# Side-chain replacements in a nanobody against an EndoU domain protein

## The starting interface

The target was an EndoU domain-containing protein from Enterobacterales. Every structure and effect on binding described here was computed, and none was measured.

Target sequence: MLLTSKSPHPSQVWSTDKVVHAVGDIATAPDTQWFAQTGTGGVYTSKGKPANWVSYETRDGVRTRVVYQPATGKIVIAFPDNGPMPSSYKNIK

Starting nanobody (VHH): QVQLVETGGGLVQPGGSLRLSCTASGFTFSSSVMTWYRQAPGKQRELVAVINNSGSSTNYTDSVRGRFTISRDNTKNMVYLQMNSLKPEDTAVYYCNVDDSDSWGQGTQVTVSS

Structure prediction before any mutation:
């Protein structure tokens, strides 16, 4: 599920096409830094549920939070986010 | 254990306003991304709004943008949805959620009807 941010200044807001392209690039780039949103870095949590991985990456000046589920290959949610990453997210090695 | 309690729903006329509240416990609220979803009868649950952990970034589905405002109070472990200019199409059970978890509360019914 993808959300876009809108403002009265079009140069500050990505189009839906740009958000989809940026998320696809982030999800497939080999240098994307992933963090464990759930679990400790595996594909599944200790309770056997698909784990969520999160990335904060910038493309074309827009920092985007992308939540990816490696067990299913799906993007769970993605949206522009310039706020600090939660300190509870652990690096994936 | 994650607990989510939604309140503030009701019956309102088209054009009216409601403010939904979500009380959250069982996790570190100030470190979590919070979302509102809604589900109308016979439809899949759909994303409505999202707010990051600090409240500095918000996003909305297109059908509610400009009418709904998500906010949070990390001192009270609360997330809110201010709903203005309500339409019959907004009729649904509204749910809050944390970090896209599988934990759901009972939701709160919003009915927009003349």
């Amino acid at each position: 599920m993808l959300l876009t941010s809108k403002s009265p200044h079009p140069s500050q807001v990505w189009s839906t096409d740009k958000v989809v392209h940026a998320v696809g690039d982030i999800a497939t780039a080999p240098d994307t830094q992933w963090f464990a949103q759930t679990g400790t870095g595996g594909v599944y949590t200790s309770k056997g549920k698909p784990a969520n991985w999160v990335s904060y990456e910038t493309r074309d000046g827009v920092r985007t939070r992308v939540v990816y589920q490696p067990a299913t290959g799906k993007i769970v949610i993605a949206f522009p986010d310039n706020g600090p990453m939660p300190s509870s997210y652990k690096n994936i090695k | 254990q994650v607990q989510l309690v939604e309140t503030g729903g009701g019956l309102v006329q088209p054009g009216g306003s409601l403010r939904l509240s979500c009380t959250a416990s069982g996790f570190t609220f100030s470190s979590s991304v919070m979302t509102w979803y809604r589900q109308a009868p016979g439809k899949q649950r759909e994303l409505v709004a999202v707010i990051n952990n600090s409240g500095s970034s918000t996003n909305y589905t297109d059908s509610v943008r400009g009418r709904f405002t998500i906010s949070r109070d990390n001192t009270k472990n609360m997330v809110y949805l201010q709903m203005n200019s309500l339409k019959p199409e907004d009729t649904a059970v509204y749910y809050c959620n944390v970090d896209d978890s599988d934990s759901w509360g009972q939701g709160t019914q919003v009915t927009v009807s003349s």

Residues are numbered sequentially along each chain, not by an antibody scheme.

The nanobody sat across the target's strands and neighbouring loops. In CDR1, Val33 rested on target Arg65 and Phe79. In CDR2, Val50 lay against target Ile77 and Phe79, while Asn52 and Ser57 hydrogen-bonded to target Asp81 and the Pro80 backbone, respectively. CDR3 met target Gln37, Lys49 and Val76.

Each mutant was built from and compared with the template, the best design up to that point. All replacements were in the nanobody.

## CDR1 and CDR3 on the target's strands

The replacement p.Val33Thr altered the CDR1 valine resting on target Arg65 and Phe79. It was expected to hurt binding, and no reliable pose emerged. Threonine swaps a methyl for a hydroxyl, which probably suited the aromatic surface less well.

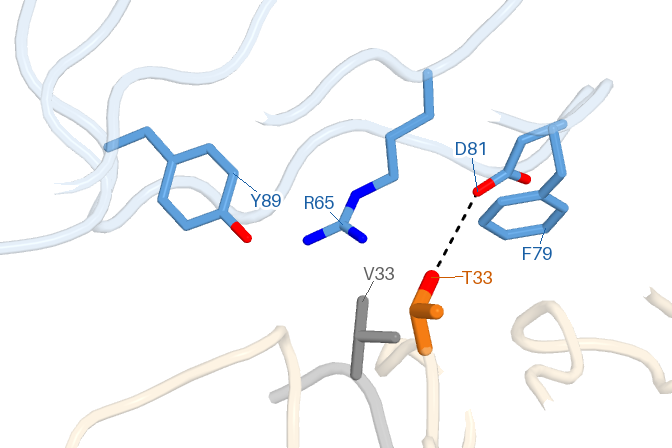
The site of p.Val33Thr with target Arg65 and Phe79, showing the old side chain in gray, the new one in orange and target residues in blue. Throughout, dashed lines are the polar contacts of just the one model drawn; only those that persist from model to model count as bonds in the text.

In CDR3, p.Asp100Glu lengthened an acidic side chain that lay against target Val76. This was expected to help, and the mutant became the template. Glu100 formed a salt bridge with target Arg65, hydrogen-bonded to Gln37 and packed against Val76 and Ile77. The extra methylene apparently brought the carboxylate within reach of its polar partners.

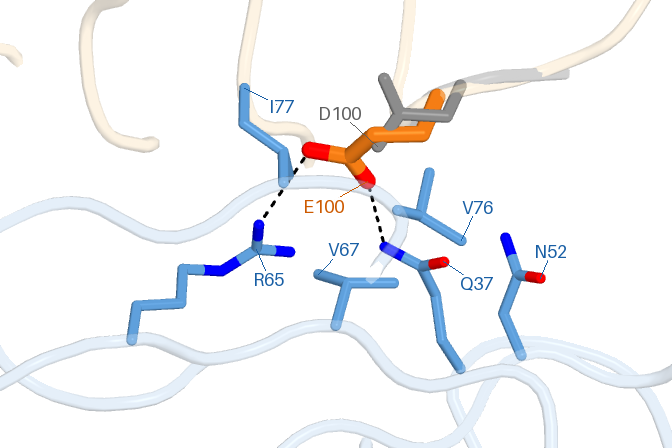
The site of p.Asp100Glu with target Gln37, Arg65, Val76 and Ile77.

The pair p.Asp99Val + p.Glu100Asp shortened that glutamate again and replaced its neighbour, which only grazed target Gln37, Asn52, Arg65 and Tyr89. Together they were expected to hurt greatly, and the pose became uncertain. Losing the glutamate's reach plausibly contributed, but the two effects were not separated.

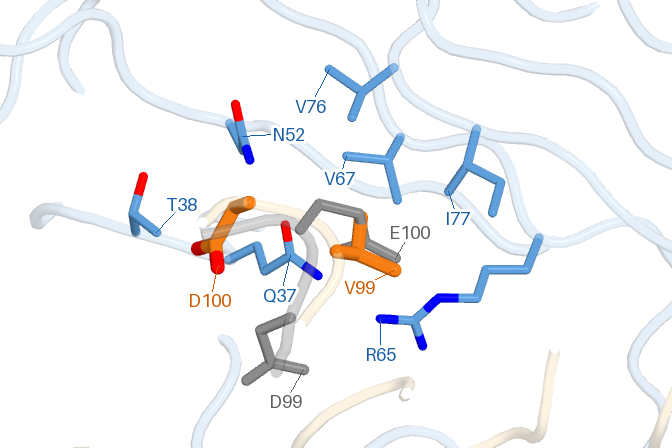
The sites of p.Asp99Val + p.Glu100Asp with target Gln37, Arg65, Val76 and Ile77.

With p.Asp99Gly, the lightly touching aspartate lost its side chain entirely. The change was expected to hurt severely and gave no dependable pose. The sparse contacts of Asp99 did not explain this, although glycine may have loosened CDR3 beside Glu100.

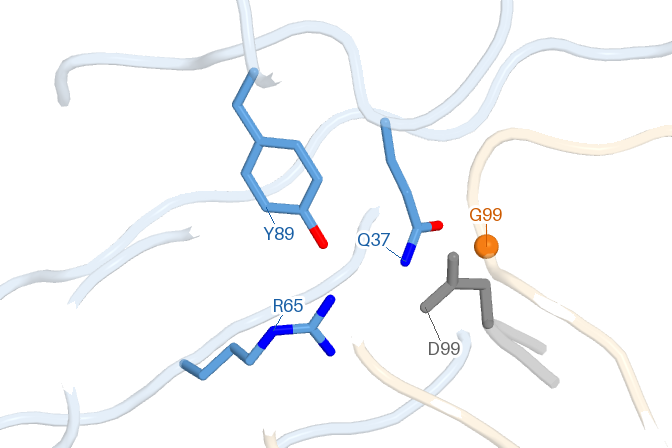
The site of p.Asp99Gly with target Gln37, Arg65 and Tyr89.

## CDR2 near target Asp81, and the CDR3 acids

Nanobody Asn52, which touched and hydrogen-bonded to target Asp81, was enlarged by p.Asn52Tyr. The ring was expected to hurt, and the nanobody could not be placed with confidence. Tyrosine was probably too large to reproduce the amide's close hydrogen bond.

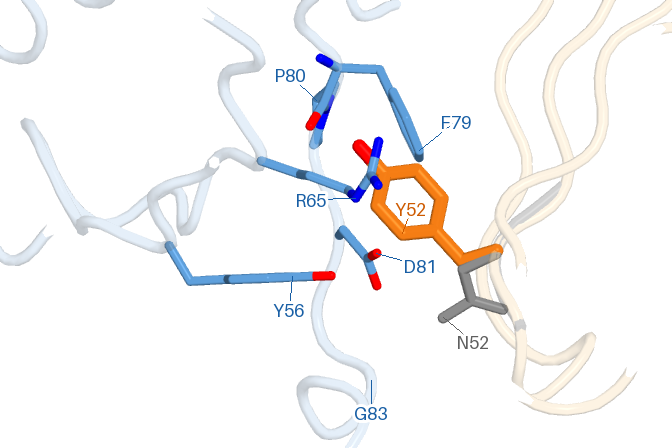
The p.Asn52Tyr mutant laid onto the template's pose, with target Phe79, Pro80 and Asp81.

The mutant p.Asn52His + p.Glu100Leu changed both the partner of target Asp81 and that of target Arg65 and Gln37. It was expected to hurt badly, with no credible pose. Leucine cannot form a salt bridge and histidine may have fitted poorly, so either could have been responsible.

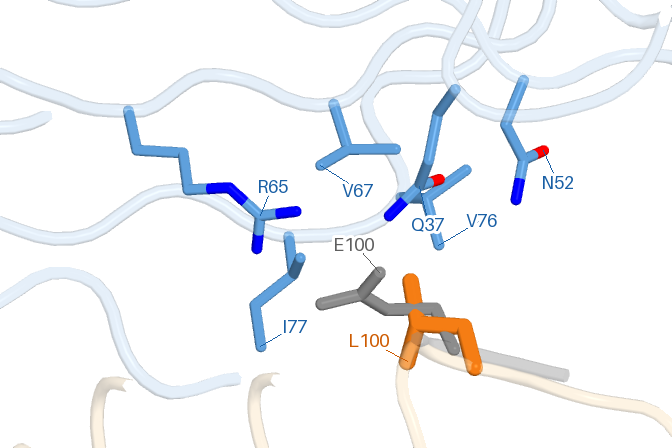
The site of p.Glu100Leu with target Gln37, Arg65 and Val76.

A long, flexible side chain replaced the aspartate skimming target Gln37 and Arg65 in p.Asp99Met. This was expected to hurt substantially, and the pose was unresolved. Added nonpolar reach did not seem to be enough at this position.

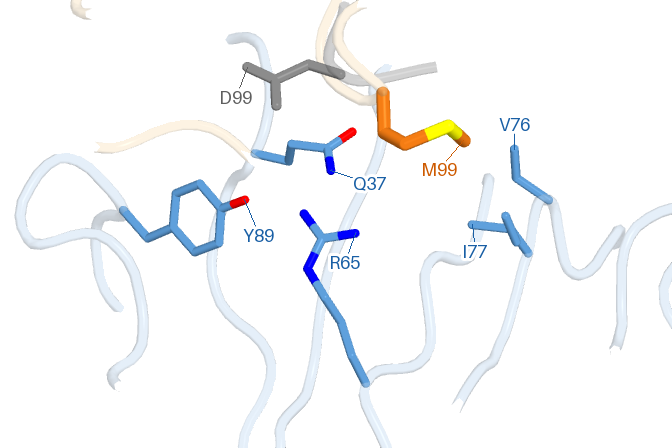
The site of p.Asp99Met with target Gln37, Arg65 and Ile77.

In the template, CDR2 Ser57 hydrogen-bonded to target Asp81 and the Asn82 backbone, and p.Ser57Arg exchanged it for a long cation. Predicted binding was essentially unchanged, so the template was retained. Arg57 lay against target Asn82 without the serine's bonds, while nanobody Ser56 gained a hydrogen bond to Asn82, perhaps in compensation.

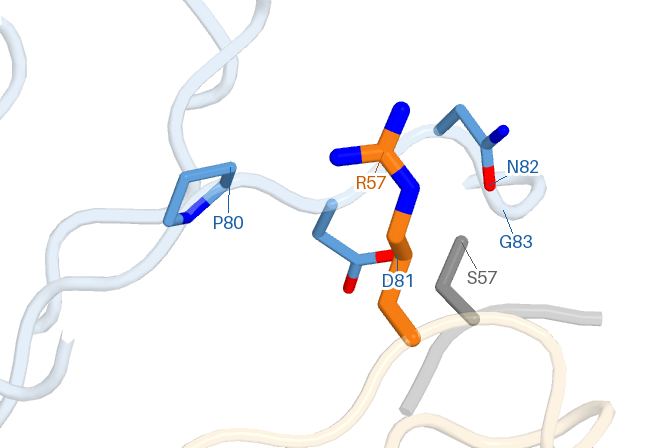
The site of p.Ser57Arg with target Asp81, Asn82 and Gly83.

## Around target Ile77 and Phe79, and the loop edges

The same serine replacement was combined with a longer residue over target Arg65 and Phe79 in p.Val33Met + p.Ser57Arg. The combination was expected to hurt greatly and yielded no trustworthy pose. Because Arg57 alone had been neutral, Met33 was the likely cause, possibly through crowding.

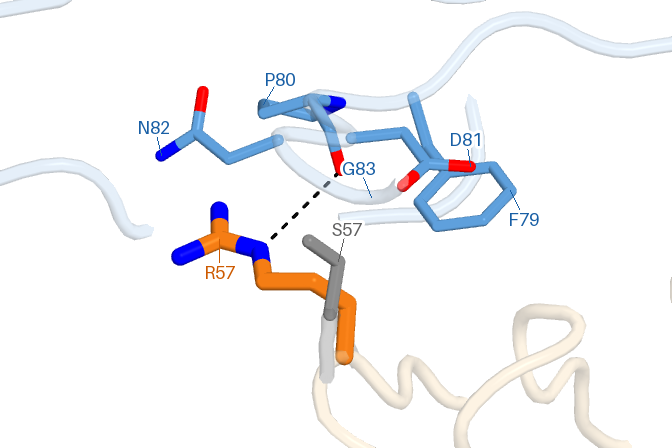
The site of p.Ser57Arg with target Pro80, Asp81 and Asn82.

In CDR2, p.Val50Lys + p.Ser54Tyr replaced a valine packed against target Leu3, Ile77 and Phe79, and a serine with no consistent contact. This pair was expected to hurt heavily, leaving the pose undetermined. Burying a charge in that nonpolar patch was a plausible cause, though neither replacement was tested alone.

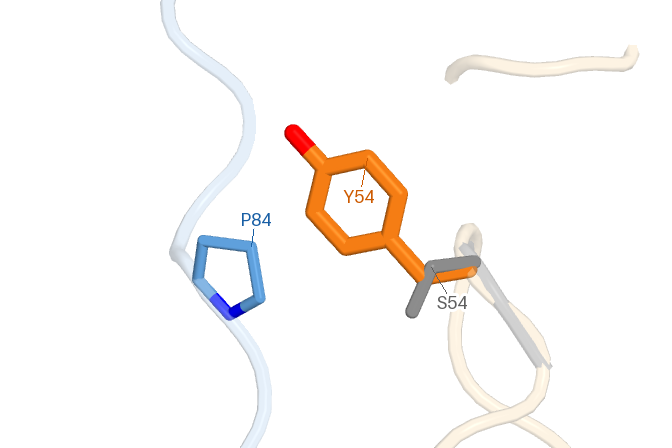
The site of p.Ser54Tyr near target Pro84, with the mutant laid onto the template's pose.

The replacement p.Asp99Leu put a branched hydrocarbon where aspartate had brushed target Gln37, Arg65 and Tyr89. It was expected to hurt sharply, and no pose was well supported. Leucine resembles aspartate in shape, so filling the same space seemed insufficient, perhaps because the loop conformation changed.

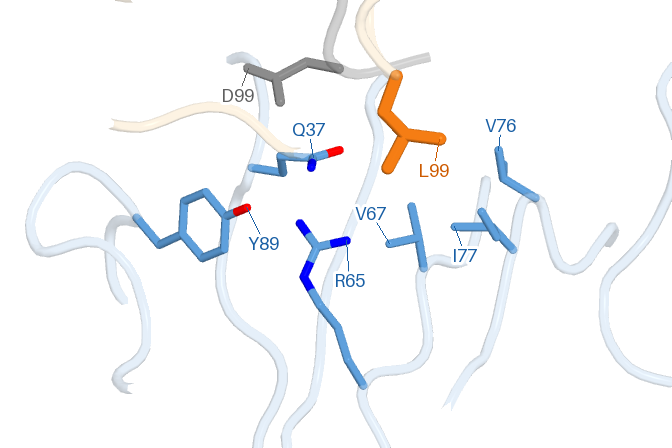
The site of p.Asp99Leu with target Gln37, Arg65 and Tyr89.

Within CDR1, p.Ser31Leu + p.Val33Glu altered a serine just reaching target Pro86 and the valine on target Arg65 and Phe79. The mutant was expected to hurt binding and lacked a reliable pose. Glutamate may have suited Phe79 poorly despite the nearby arginine, but Leu31 could also have contributed.

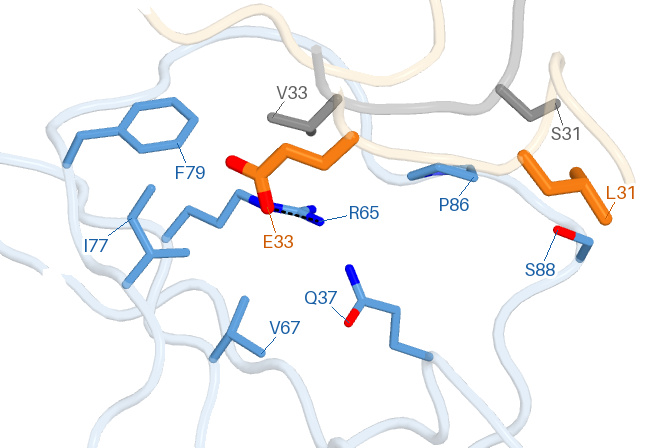
The sites of p.Ser31Leu + p.Val33Glu with target Arg65, Phe79 and Pro86.

At the CDR2 tip, p.Ser56Arg replaced a serine in marginal contact with target Gly83. It was expected to make little difference and was not carried forward. Arg56 found no lasting partner and presumably faced solvent.

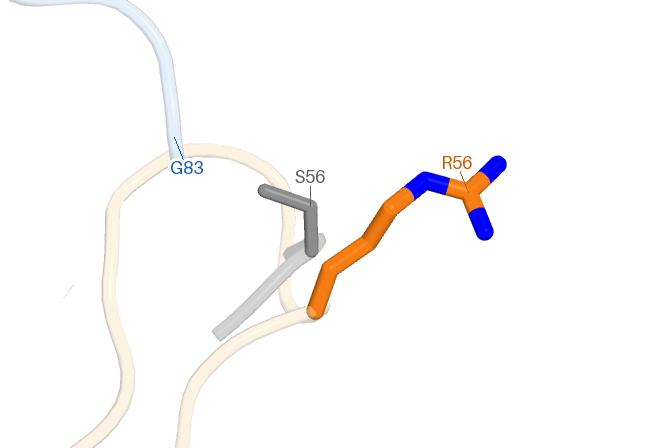
The site of p.Ser56Arg with target Gly83.

Next, p.Glu100Lys reversed the charge of the residue bonded to target Arg65 and Gln37. The reversal was expected to hurt, and the placement became uncertain. Lysine could not keep the salt bridge and was probably repelled by the arginine.

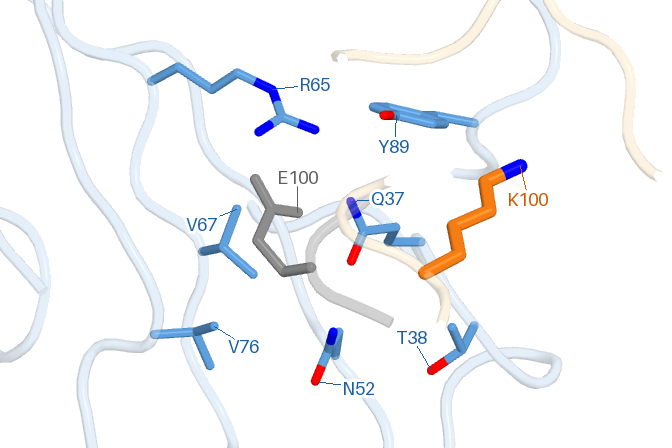
The p.Glu100Lys mutant laid onto the template's pose, with target Gln37, Arg65 and Val76.

CDR1 Thr35 only brushed target Ile77, and p.Thr35Trp gave it a large aromatic ring. This was expected to hurt, with no convincing pose. There may have been too little room for tryptophan between the proteins.

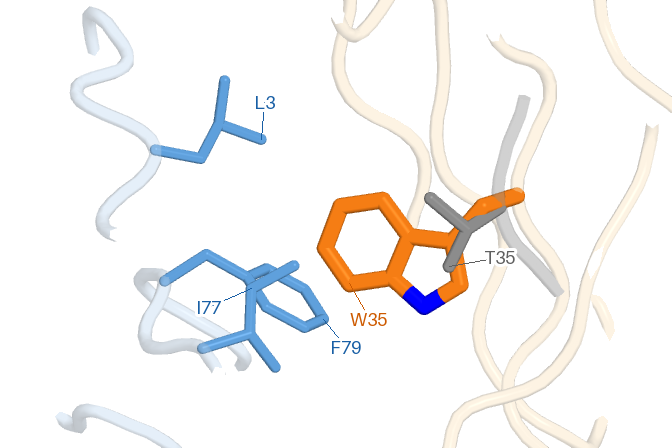
The site of p.Thr35Trp with target Leu3, Ile77 and Phe79.

## The target's Pro86 loop and nanobody position 99

The pair p.Ser31Glu + p.Asn53Leu changed a CDR1 serine grazing target Pro86 and a CDR2 asparagine grazing target Pro84 and Pro86. It was expected to help and became the template. Glu31 hydrogen-bonded to target Ser87, including its backbone, and Leu53 packed against Pro86. The pose shifted, bringing nanobody Leu47 onto target Leu2 and Thr4, and nanobody Val50 onto Leu2. Both new side chains seemed to suit their partners, but neither could be credited alone.

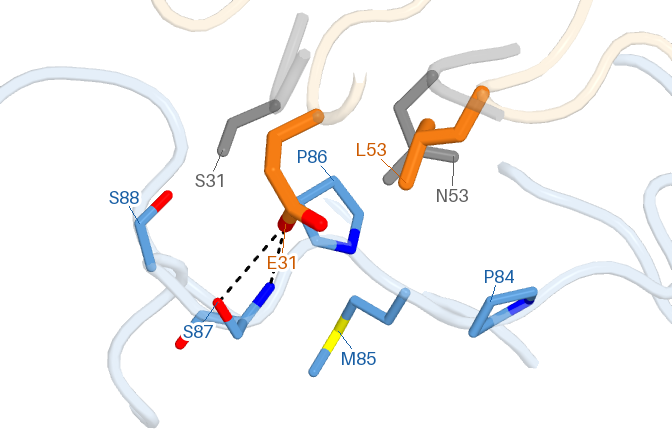
The sites of p.Ser31Glu + p.Asn53Leu with target Pro84, Pro86 and Ser87.

In this template, the backbone of Asp99 hydrogen-bonded to target Gln37, and p.Asp99Pro introduced a ring there. Proline was expected to help and was kept. It packed against target Ile77, and the pose moved again. Nanobody Val50 gained contact with target Trp14, while Glu100 packed against target Gln37 and made a backbone hydrogen bond to target Asn52. Glu31 lost its bond to the target Ser87 backbone, and Leu47 left target Leu2 and Thr4. Since glycine, methionine and leucine had fared poorly, proline probably acted by constraining CDR3, although those residues were tested on an earlier template.

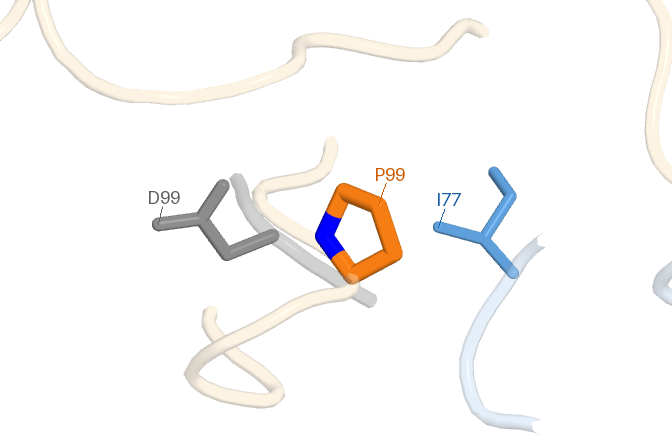
The site of p.Asp99Pro with target Ile77, with the previous nanobody laid onto the new pose.

## The resulting interface

The best design carried p.Ser31Glu + p.Asn53Leu + p.Asp99Pro + p.Asp100Glu. Relative to the start, these replacements were expected to help greatly, though the modelled interface was only moderately confident.

Final sequence: QVQLVETGGGLVQPGGSLRLSCTASGFTFSESVMTWYRQAPGKQRELVAVINLSGSSTNYTDSVRGRFTISRDNTKNMVYLQMNSLKPEDTAVYYCNVPESDSWGQGTQVTVSS

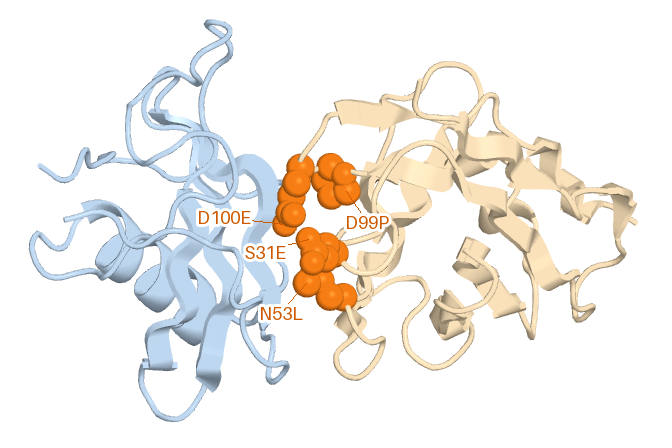
The whole complex, with the target in pale blue, the nanobody in pale orange and side chains differing from the start as orange spheres.

The predictions favored compact nonpolar residues over the target's strands: Val33 on target Arg65 and Phe79, Val50 on Trp14, Ile77 and Phe79, and Pro99 on Ile77. They also favored polar partners of the right length, with Glu100 reaching target Arg65 and Gln37, and nanobody Asn52 bonding to target Asp81. Around this centre, Leu53 covered target Pro86, Leu47 and Asn59 met target Trp14, and framework Tyr37 hydrogen-bonded to target Gln12. Positions 56 and 57 tolerated arginine without benefit.

The predictions argued against polar or longer residues at nanobody position 33, bulky rings at 35 and 52, glycine or flexible hydrophobic side chains at 99, and shortening or reversing the acid at 100. Evidence against a charge at 50 came only from a paired replacement.